Changes to a nanobody at the surface of a MarR family regulator

The target was a MarR family winged helix-turn-helix transcriptional regulator from Micrococcales.

Target sequence: MKTDCYSTTIRSATRKVTGMYDAALKPAGITIAQLALLRRLSDETALSVEDLAKSAELERSTAARNVRLLEKQGLVSIGKSDSDRRAVTILLTTHGVETRHRSEPLWEQAQRDFEAKVGVDAANALRSLLQAV

Starting nanobody, numbered sequentially rather than by an antibody scheme: QVQLQESGGGLVQAGGSLRLSCAASGTDFRIYFFGWYRQAPGKERELVAGINRVGVINYADSVKSRFTISRDNAKNTVYLQMNSLKPEDTAVYYCAALRLRGRYSYYWGQGTQVTVSS

Computed backbone of the complex, before any changes:
């Protein structure tokens, strides 16, 4: 009996899970990738694109593209660093904070739906297994 | 806990201007984001303009270039200058303070009616 390729299986699961979370977040008007960035941003302390990318485990170009999309939606503001004028800094707007707040219960429902689909114990075991890679 | 009191609403003809004020008391004004929201009858409350703790501003598309939000930390007051008013701007306008730390908390004023006649 052939076993499925681990890489292909994980990639397929990633597409399905991302789709489920994006659907749950639709009333807030953002994707799960965008929420992940909003959760790492602050209204108080500006964060560079480089630091945001590192925190989110994204390539810098991917983080920059997503930040530009968030700016177009009015969720973040982009400025210049006082300490390094070439560095781009990112702060949440009031709309960004509001959007993150509205997305919280939607994200929690997606977490519950995932656990209902696979079982809470299995979901916790999956998290542990994936951390080993 | 912050308390908010709006003033400056009223009746105005289309094309006119109003300035709303939101006086804040009860706690440190500087730790809050502020926003002006509006709610027309039968509609959801919507963000009109926001200003964060460091002065970064955002506007709803429907009011850009016509409305200006500002904050005066010395007077603990947030303002909304509304120019070129349209009948579609008719609503109850609410000032809100939002605190990000811990649980998100919205503190609302009682609202002030703005009515724009054609």
């Amino acid at each position: 009996m052939k076993t499925d390729c681990y890489s292909t299986t994980i990639r397929s699961a990633t597409r399905k899970v991302t789709g489920m979370y994006d659907a749950a977040l639709k009333p807030a008007g953002i994707t799960i990738a965008q929420l992940a960035l909003l959760r790492r941003l602050s209204d108080e302390t500006a964060l560079s694109v480089e630091d945001l990318a590192k925190s989110a485990e994204l390539e810098r170009s991917t983080a920059a593209r997503n930040v530009r999309l968030l700016e177009k939606q009015g969720l973040v503001s982009i400025g210049k660093s006082d300490s390094d004028r070439r560095a781009v800094t990112i702060l949440l707007t009031t709309h960004g904070v509001e959007t993150r707040h509205r997305s919280e219960p939607l994200w929690e429902q997606a977490q519950r739906d995932f656990e209902a689909k696979v079982g809470v114990d299995a979901a916790n075991a999956l998290r542990s297994l994936l951390q080993a890679v | 806990q912050v308390q908010l009191q709006e003033s400056g609403g009223g009746l105005v003809q289309a094309g006119g201007s109003l300035r709303l004020s939101c006086a804040a008391s009860g706690t440190d004004f500087r730790i809050y984001f502020f926003g002006w929201y509006r709610q027309a009858p039968g509609k959801e409350r919507e963000l009109v303009a926001g200003i964060n703790r460091v002065g970064v501003i955002n506007y709803a598309d429907s009011v850009k270039s016509r409305f200006t939000i500002s904050r005066d930390n010395a007077k603990n007051t947030v303002y909304l200058q509304m120019n070129s008013l349209k009948p579609e701007d008719t609503a109850v306008y609410y000032c809100a303070a939002l605190r990000l730390r811990g649980r998100y908390s919205y503190y609302w004023g009682q609202g002030t009616q703005v009515t724009v006649s054609s």

All structures and outcomes here were predicted by computation, and none was measured experimentally.

Carrying p.Asn58Ser and p.Tyr59Thr in CDR2, the binder formed a far stronger predicted interaction than the starting design, which had no reliable pose. Ser58 lay against the target's Thr93 and His95 and hydrogen-bonded to His95, including its backbone, while Thr59 only grazed that histidine. The contacts suggested that a small hydroxyl suited this polar spot, though neither change was tried alone. This variant became the running best.

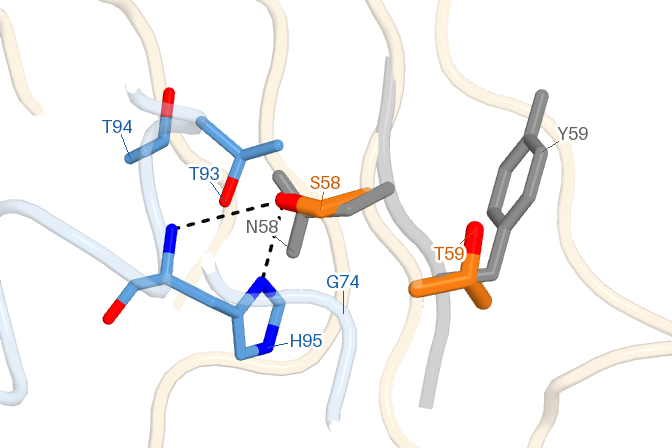
Changes p.Asn58Ser and p.Tyr59Thr near target Thr93 and His95, with old side chains gray, new ones orange and target residues blue. Dashes in these pictures mark polar contacts in a single prediction; some don't hold up in repeat predictions, and the text doesn't count them.

The predicted affinity conferred by p.Ile51Phe in CDR2 and p.Tyr106Asn in CDR3 trailed far behind that of the running best. Ile51 had made a backbone hydrogen bond to the target's Thr94, and Tyr106 had hydrogen-bonded to the target's Glu98 and His101 while resting on the latter. No dependable pose remained. Asparagine may have been too short to replace tyrosine, or phenylalanine may have disturbed the backbone contact.

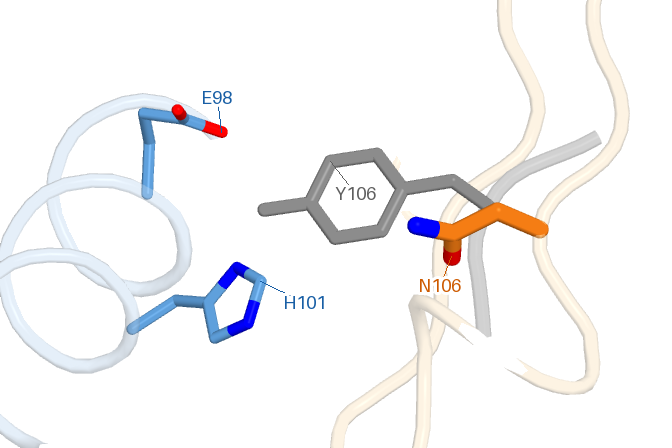
Change p.Tyr106Asn, laid onto the earlier pose, near target Glu98 and His101.

With p.Val56Tyr and p.Ser58His in CDR2, modelled binding dropped. Tyr56 packed against the target's Ser77 and Thr93, which valine had only brushed. His58 lay against the target's Gly74 and His95 but lacked serine's hydrogen bonds, and the binder's Leu47 left the target's Glu98. The added packing, along with new contacts from the binder's Asn52 and Val54, apparently did not repay these losses.

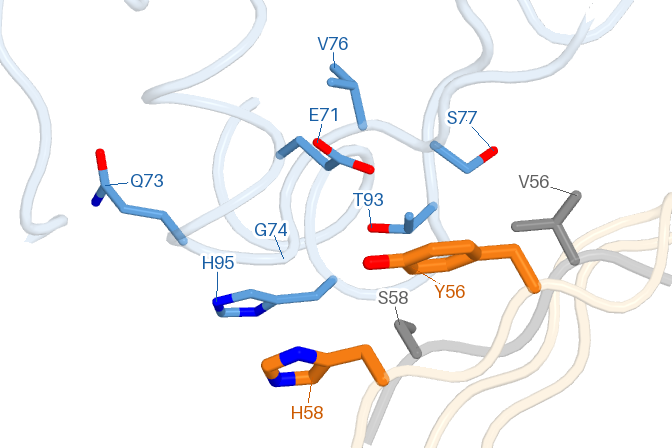
Changes p.Val56Tyr and p.Ser58His near target Gly74, Ser77, Thr93 and His95.

The predicted grip of the p.Phe33His and p.Ser58Gly variant loosened greatly, leaving no trustworthy pose. Phe33, in CDR1, had packed against the target's Asp43, Leu92, Thr93, Thr94 and Val97. Histidine offered a more polar ring to this partly nonpolar patch, and glycine removed the hydroxyl beside the target's His95. Either could have been responsible.

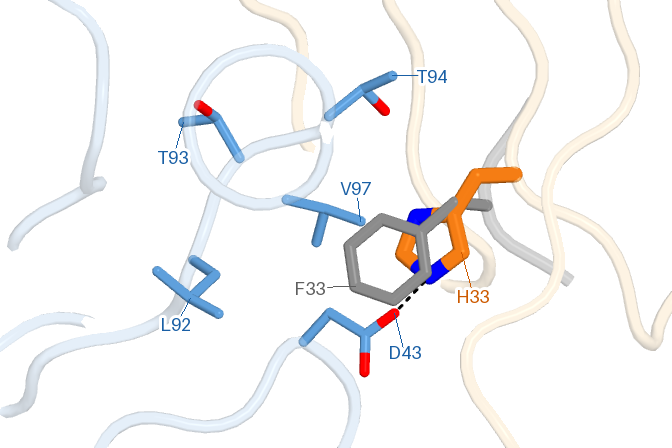
Change p.Phe33His near target Asp43, Leu92, Thr93, Thr94 and Val97.

For p.Leu98Ala with p.Tyr104Arg, both in CDR3, computed binding deteriorated sharply versus the running best. Leu98 had only skimmed the target's Thr94 and Val97. Tyr104, however, had lain along the target helix at Val97, Arg100, His101 and Glu104, hydrogen-bonding to Arg100 and Glu104. The variant could not be placed reliably, plausibly because it lost that ring and brought a positive charge near the target's Arg100.

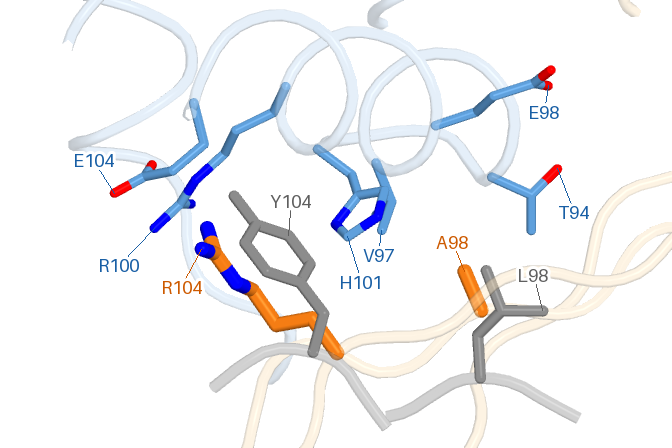
Changes p.Leu98Ala and p.Tyr104Arg near target Val97, Arg100, His101 and Glu104.

The p.Leu98Ile and p.Tyr106Arg variant's engagement with the target was predicted to intensify. Ile98 packed against the target's Glu98, and Arg106 replaced tyrosine's contacts with a salt bridge to that glutamate. The binder's Tyr104 also turned to Glu98, packing and hydrogen-bonding there while giving up its bonds to the target's Arg100 and Glu104. Gathering a positive charge and a hydroxyl around one carboxylate probably helped. Both changes entered the running best.

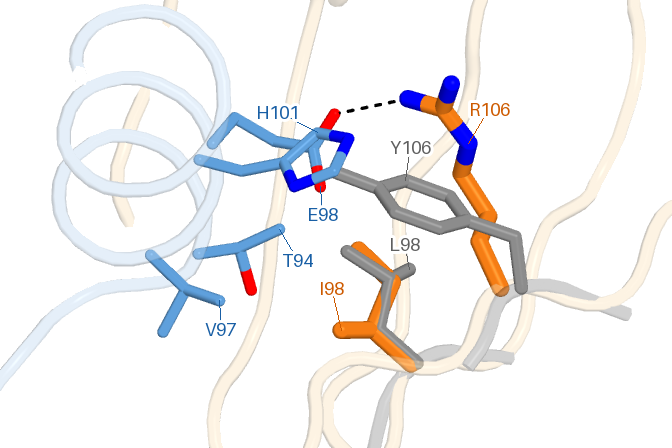
Changes p.Leu98Ile and p.Tyr106Arg near target Val97, Glu98 and His101.

Carrying p.Phe34Thr in CDR1 and p.Asn52Val in CDR2, the binder formed a far weaker predicted interaction than the running best and had no credible pose. Asn52 had hydrogen-bonded to the backbone of the target's Leu92, which a valine side chain could not do. Phe34 had bonded to the target's Thr94 through its own backbone, so any harm from threonine was presumably indirect.

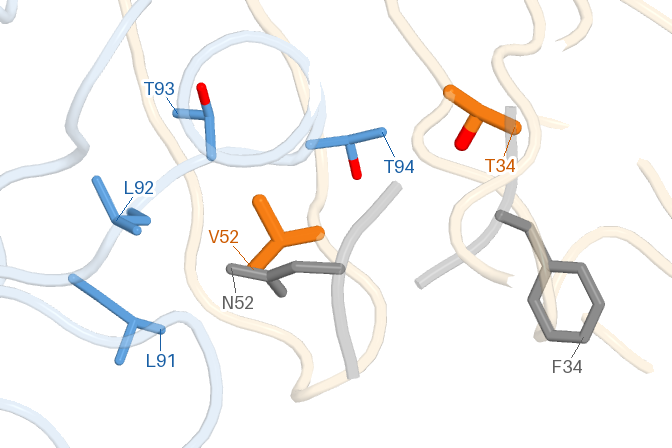
Changes p.Phe34Thr and p.Asn52Val near target Leu92, Thr93 and Thr94.

The expected affinity conferred by p.Arg53Lys and p.Ser58Val in CDR2 fell far below that of the running best. Lys53 preserved arginine's packing and hydrogen bond at the target's Asp43. Val58 still touched the target's Thr93 and His95 but could not hydrogen-bond to the histidine. The binder's Phe33 and Leu47 also lost packing on the target's Thr94 and Glu98, respectively. These modest losses only partly explained so large a drop.

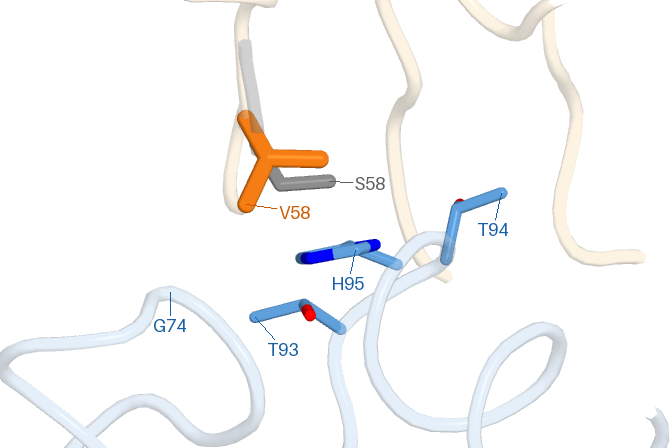
Change p.Ser58Val near target Gly74, Thr93, Thr94 and His95.

With p.Phe34His and p.Arg53Asn, modelled binding held about steady. His34 retained the backbone hydrogen bond to the target's Thr94, and Asn53 still bonded to the backbone of the target's Asp43, though without arginine's packing. Preserving both bonds seemed to suffice. With no clear gain, neither change was carried forward.

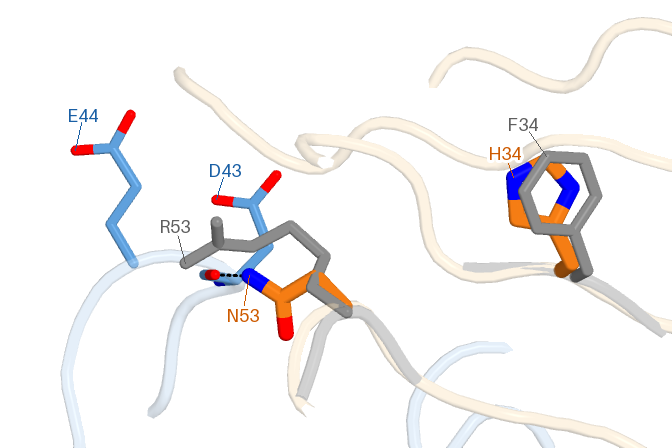
Changes p.Phe34His and p.Arg53Asn near target Asp43 and Glu44.

The predicted grip of the p.Phe33His and p.Leu100Lys variant loosened markedly. His33 hydrogen-bonded to the target's Asp43 and Thr94 but lost phenylalanine's packing on Leu92 and Thr93. In CDR3, Leu100 had rested on the target's Asp43, Val97 and Arg100, whereas lysine merely put a like charge beside that arginine. Backbone bonds also rearranged, with the binder's Phe34 releasing the target's Thr94. Repulsion and lost nonpolar contact probably outweighed the new bonds.

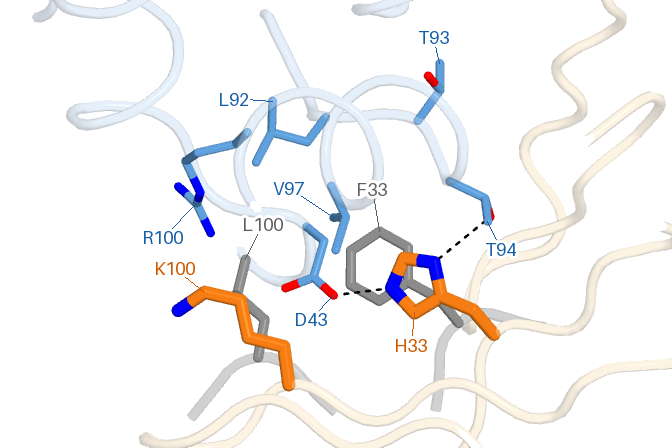
Changes p.Phe33His and p.Leu100Lys near target Asp43, Thr94, Val97 and Arg100.

For p.Gly50Ser in CDR2 with p.Tyr104Gln, computed binding deteriorated severely, and no convincing pose emerged. Gly50 had sat just within reach of the target's Thr94 and His95, where even a small side chain might have crowded the interface. Glutamine could donate a hydrogen bond, but it lacked the broad ring that Tyr104 had laid across the target's Val97, Glu98 and His101.

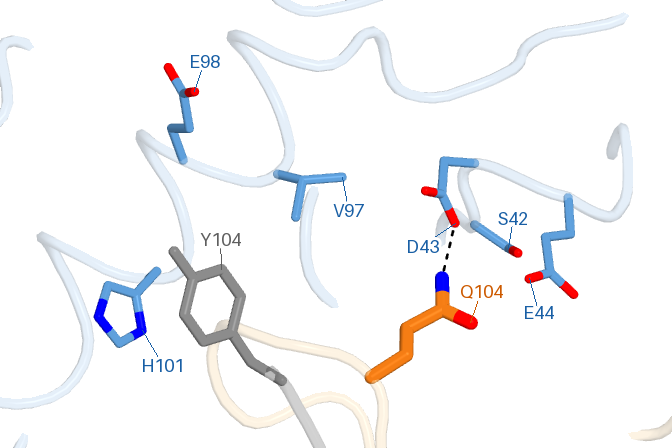
Change p.Tyr104Gln near target Val97, Glu98 and His101.

The p.Ser58Asn and p.Tyr104Asp variant's engagement with the target was predicted to fade greatly. Asn58, the starting residue restored, stayed on the target's Thr93 and bonded to the backbone of Thr94 but lost His95. Asp104 made no lasting contact, and the binder's Leu47 came away from the target's Thr94 and Glu98. A short, negative side chain was probably a poor substitute for tyrosine beside that glutamate.

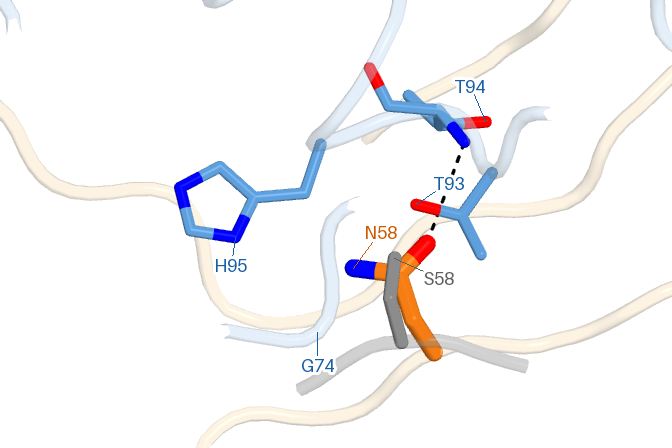
Change p.Ser58Asn near target Thr93, Thr94 and His95.

Carrying p.Phe33Leu and p.Ser58Tyr, the binder formed a stronger predicted interaction than the running best. Leu33 touched less of the target than phenylalanine had, keeping only Asp43 and Val97. Tyr58 gave up serine's hydrogen bond but spread across the target's Gly74, Thr93 and His95, so that bond was evidently dispensable in this pairing. The binder's Asn52 gained packing and a hydrogen bond at the target's Asp43, while its Tyr37 and Leu47 stopped packing on the target's Glu98. The smaller leucine may have let CDR2 settle differently, but neither change could be credited alone. Both joined the running best.

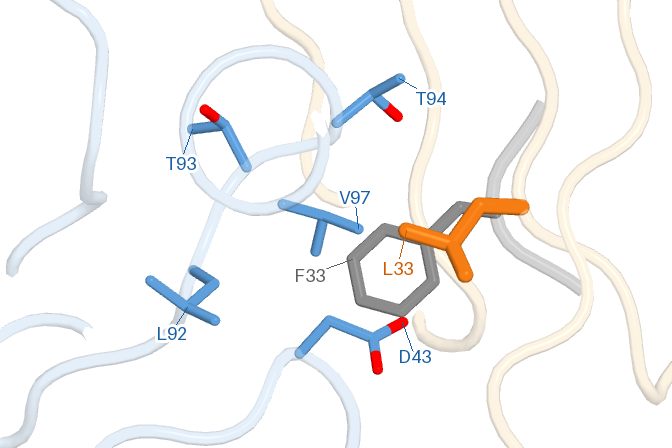
Change p.Phe33Leu near target Asp43, Thr94 and Val97.

The predicted affinity conferred by p.Gly50Asp and p.Arg106Gly lagged far behind that of the running best. Where glycine had scarcely reached the target's Thr94, Asp50 hydrogen-bonded to it and packed against both Thr93 and Thr94. Gly106, however, lost the salt bridge to the target's Glu98. The binder's Tyr37 also abandoned Glu98 for Thr94 and His95, and its Phe34 lost the backbone bond to Thr94. The new contacts seemed to come at the expense of more valuable ones.

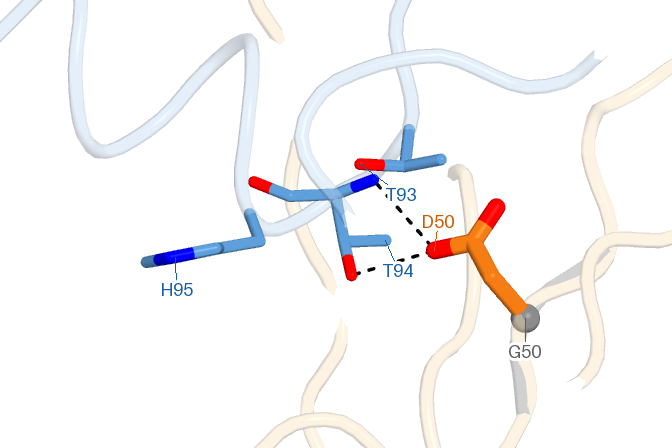
Change p.Gly50Asp near target Thr93, Thr94 and His95, with the old binder laid onto the new pose.

With p.Leu33His and p.Ile98Tyr, modelled binding dropped steeply and the pose became unreliable. Leu33 had packed on the target's Asp43 and Val97, and Ile98 on the target's Glu98. Histidine at position 33 had again accompanied a large loss, suggesting a preference for a nonpolar residue there, although tyrosine might also have been too bulky for position 98.

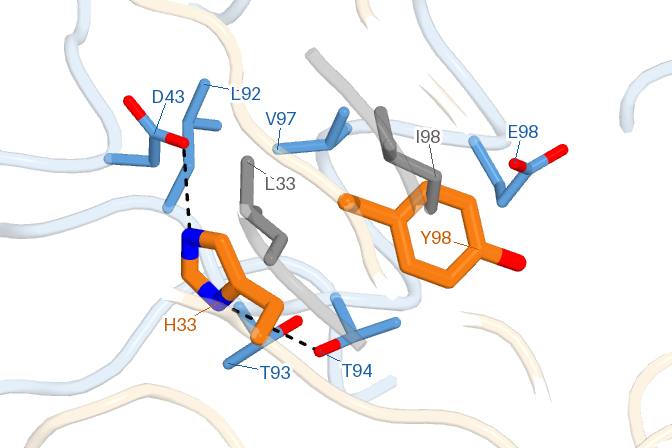
Changes p.Leu33His and p.Ile98Tyr near target Asp43, Val97 and Glu98.

The predicted grip of the p.Leu33Asn and p.Ile98Lys variant loosened drastically, with no well-defined pose. Asparagine was close to leucine in size but offered a polar amide to the target's Val97. Lysine might in principle have paired with the target's Glu98, but the binder's Arg106 already did so. Losing two nonpolar packing residues was a plausible cause.

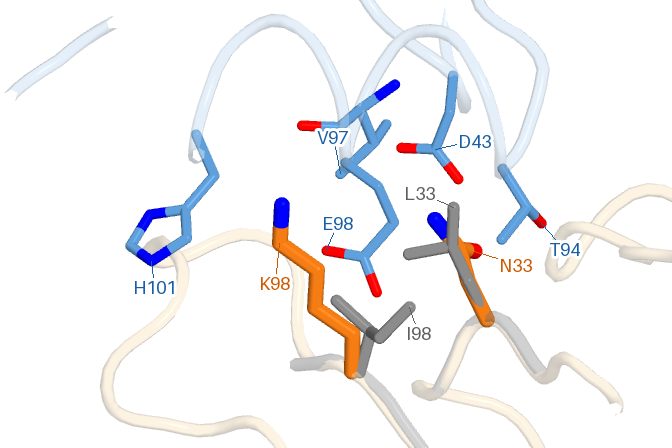
Changes p.Leu33Asn and p.Ile98Lys, laid onto the earlier pose, near target Asp43, Val97 and Glu98.

For p.Arg53Ile with p.Arg106Lys, computed binding deteriorated versus the running best. Arg53 had by then formed salt bridges with the target's Asp43 and Glu44, plus a backbone hydrogen bond to Asp43. Ile53 kept only the packing on Glu44. Since Lys106 preserved the salt bridge to the target's Glu98, the missing charge at position 53 was the likelier cause, even though asparagine had been tolerated there before those bridges formed.

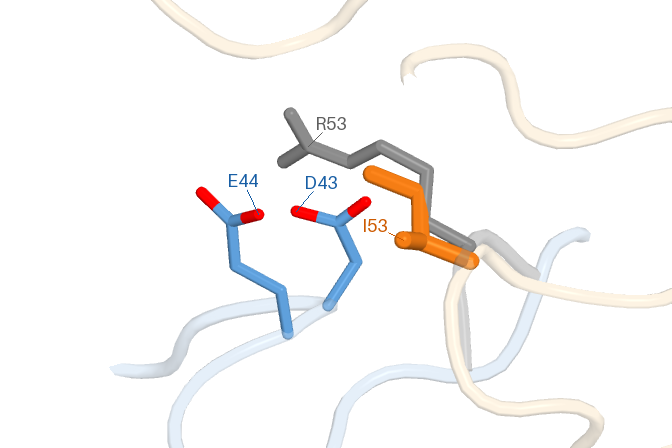
Change p.Arg53Ile near target Asp43 and Glu44.

The best design overall carried p.Phe33Leu, p.Asn58Tyr, p.Tyr59Thr, p.Leu98Ile and p.Tyr106Arg relative to the start. It had a confidently modelled interface and was predicted to bind far better than the starting nanobody.

Final sequence: QVQLQESGGGLVQAGGSLRLSCAASGTDFRIYLFGWYRQAPGKERELVAGINRVGVIYTADSVKSRFTISRDNAKNTVYLQMNSLKPEDTAVYYCAAIRLRGRYSRYWGQGTQVTVSS

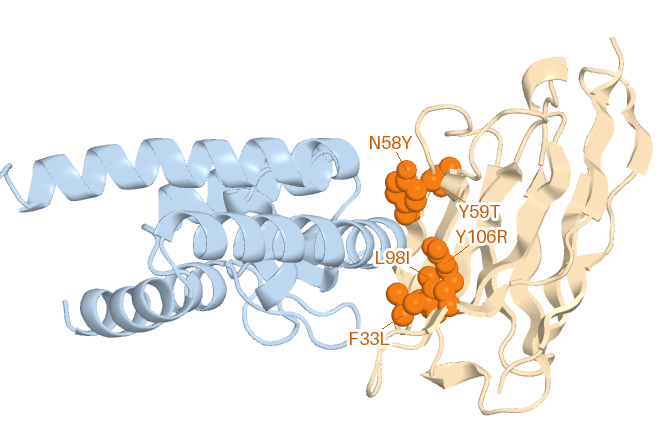
The whole final complex, with the target pale blue, the binder pale orange and side chains that differ from the start as orange spheres.

Because changes always came in pairs, preferences at single positions remained inferences. The predictions favored positive charge facing two acidic sites on the target: Glu98, met by the binder's Arg106 with hydrogen bonds from Tyr37 and Tyr104, and the Asp43–Glu44 loop, met by the binder's Arg53 and Arg101. They favored the nonpolar Leu33 and Leu100 against the target's Val97, a medium-sized aliphatic residue at binder position 98, and the Tyr104 ring against the target's His101. Over the target's Gly74, Thr93 and His95, they favored Tyr58 when paired with Leu33, with serine a workable earlier choice. They also favored keeping the backbone bonds from binder positions 34 and 51 to the target's Thr94, and the Asn52 amide that reached the target's backbone at Asp43 and Leu92.

The predictions argued against polar residues at binder position 33, any enlargement of Gly50, replacing Tyr104, a short side chain at position 106, and positive charge beside the target's Arg100.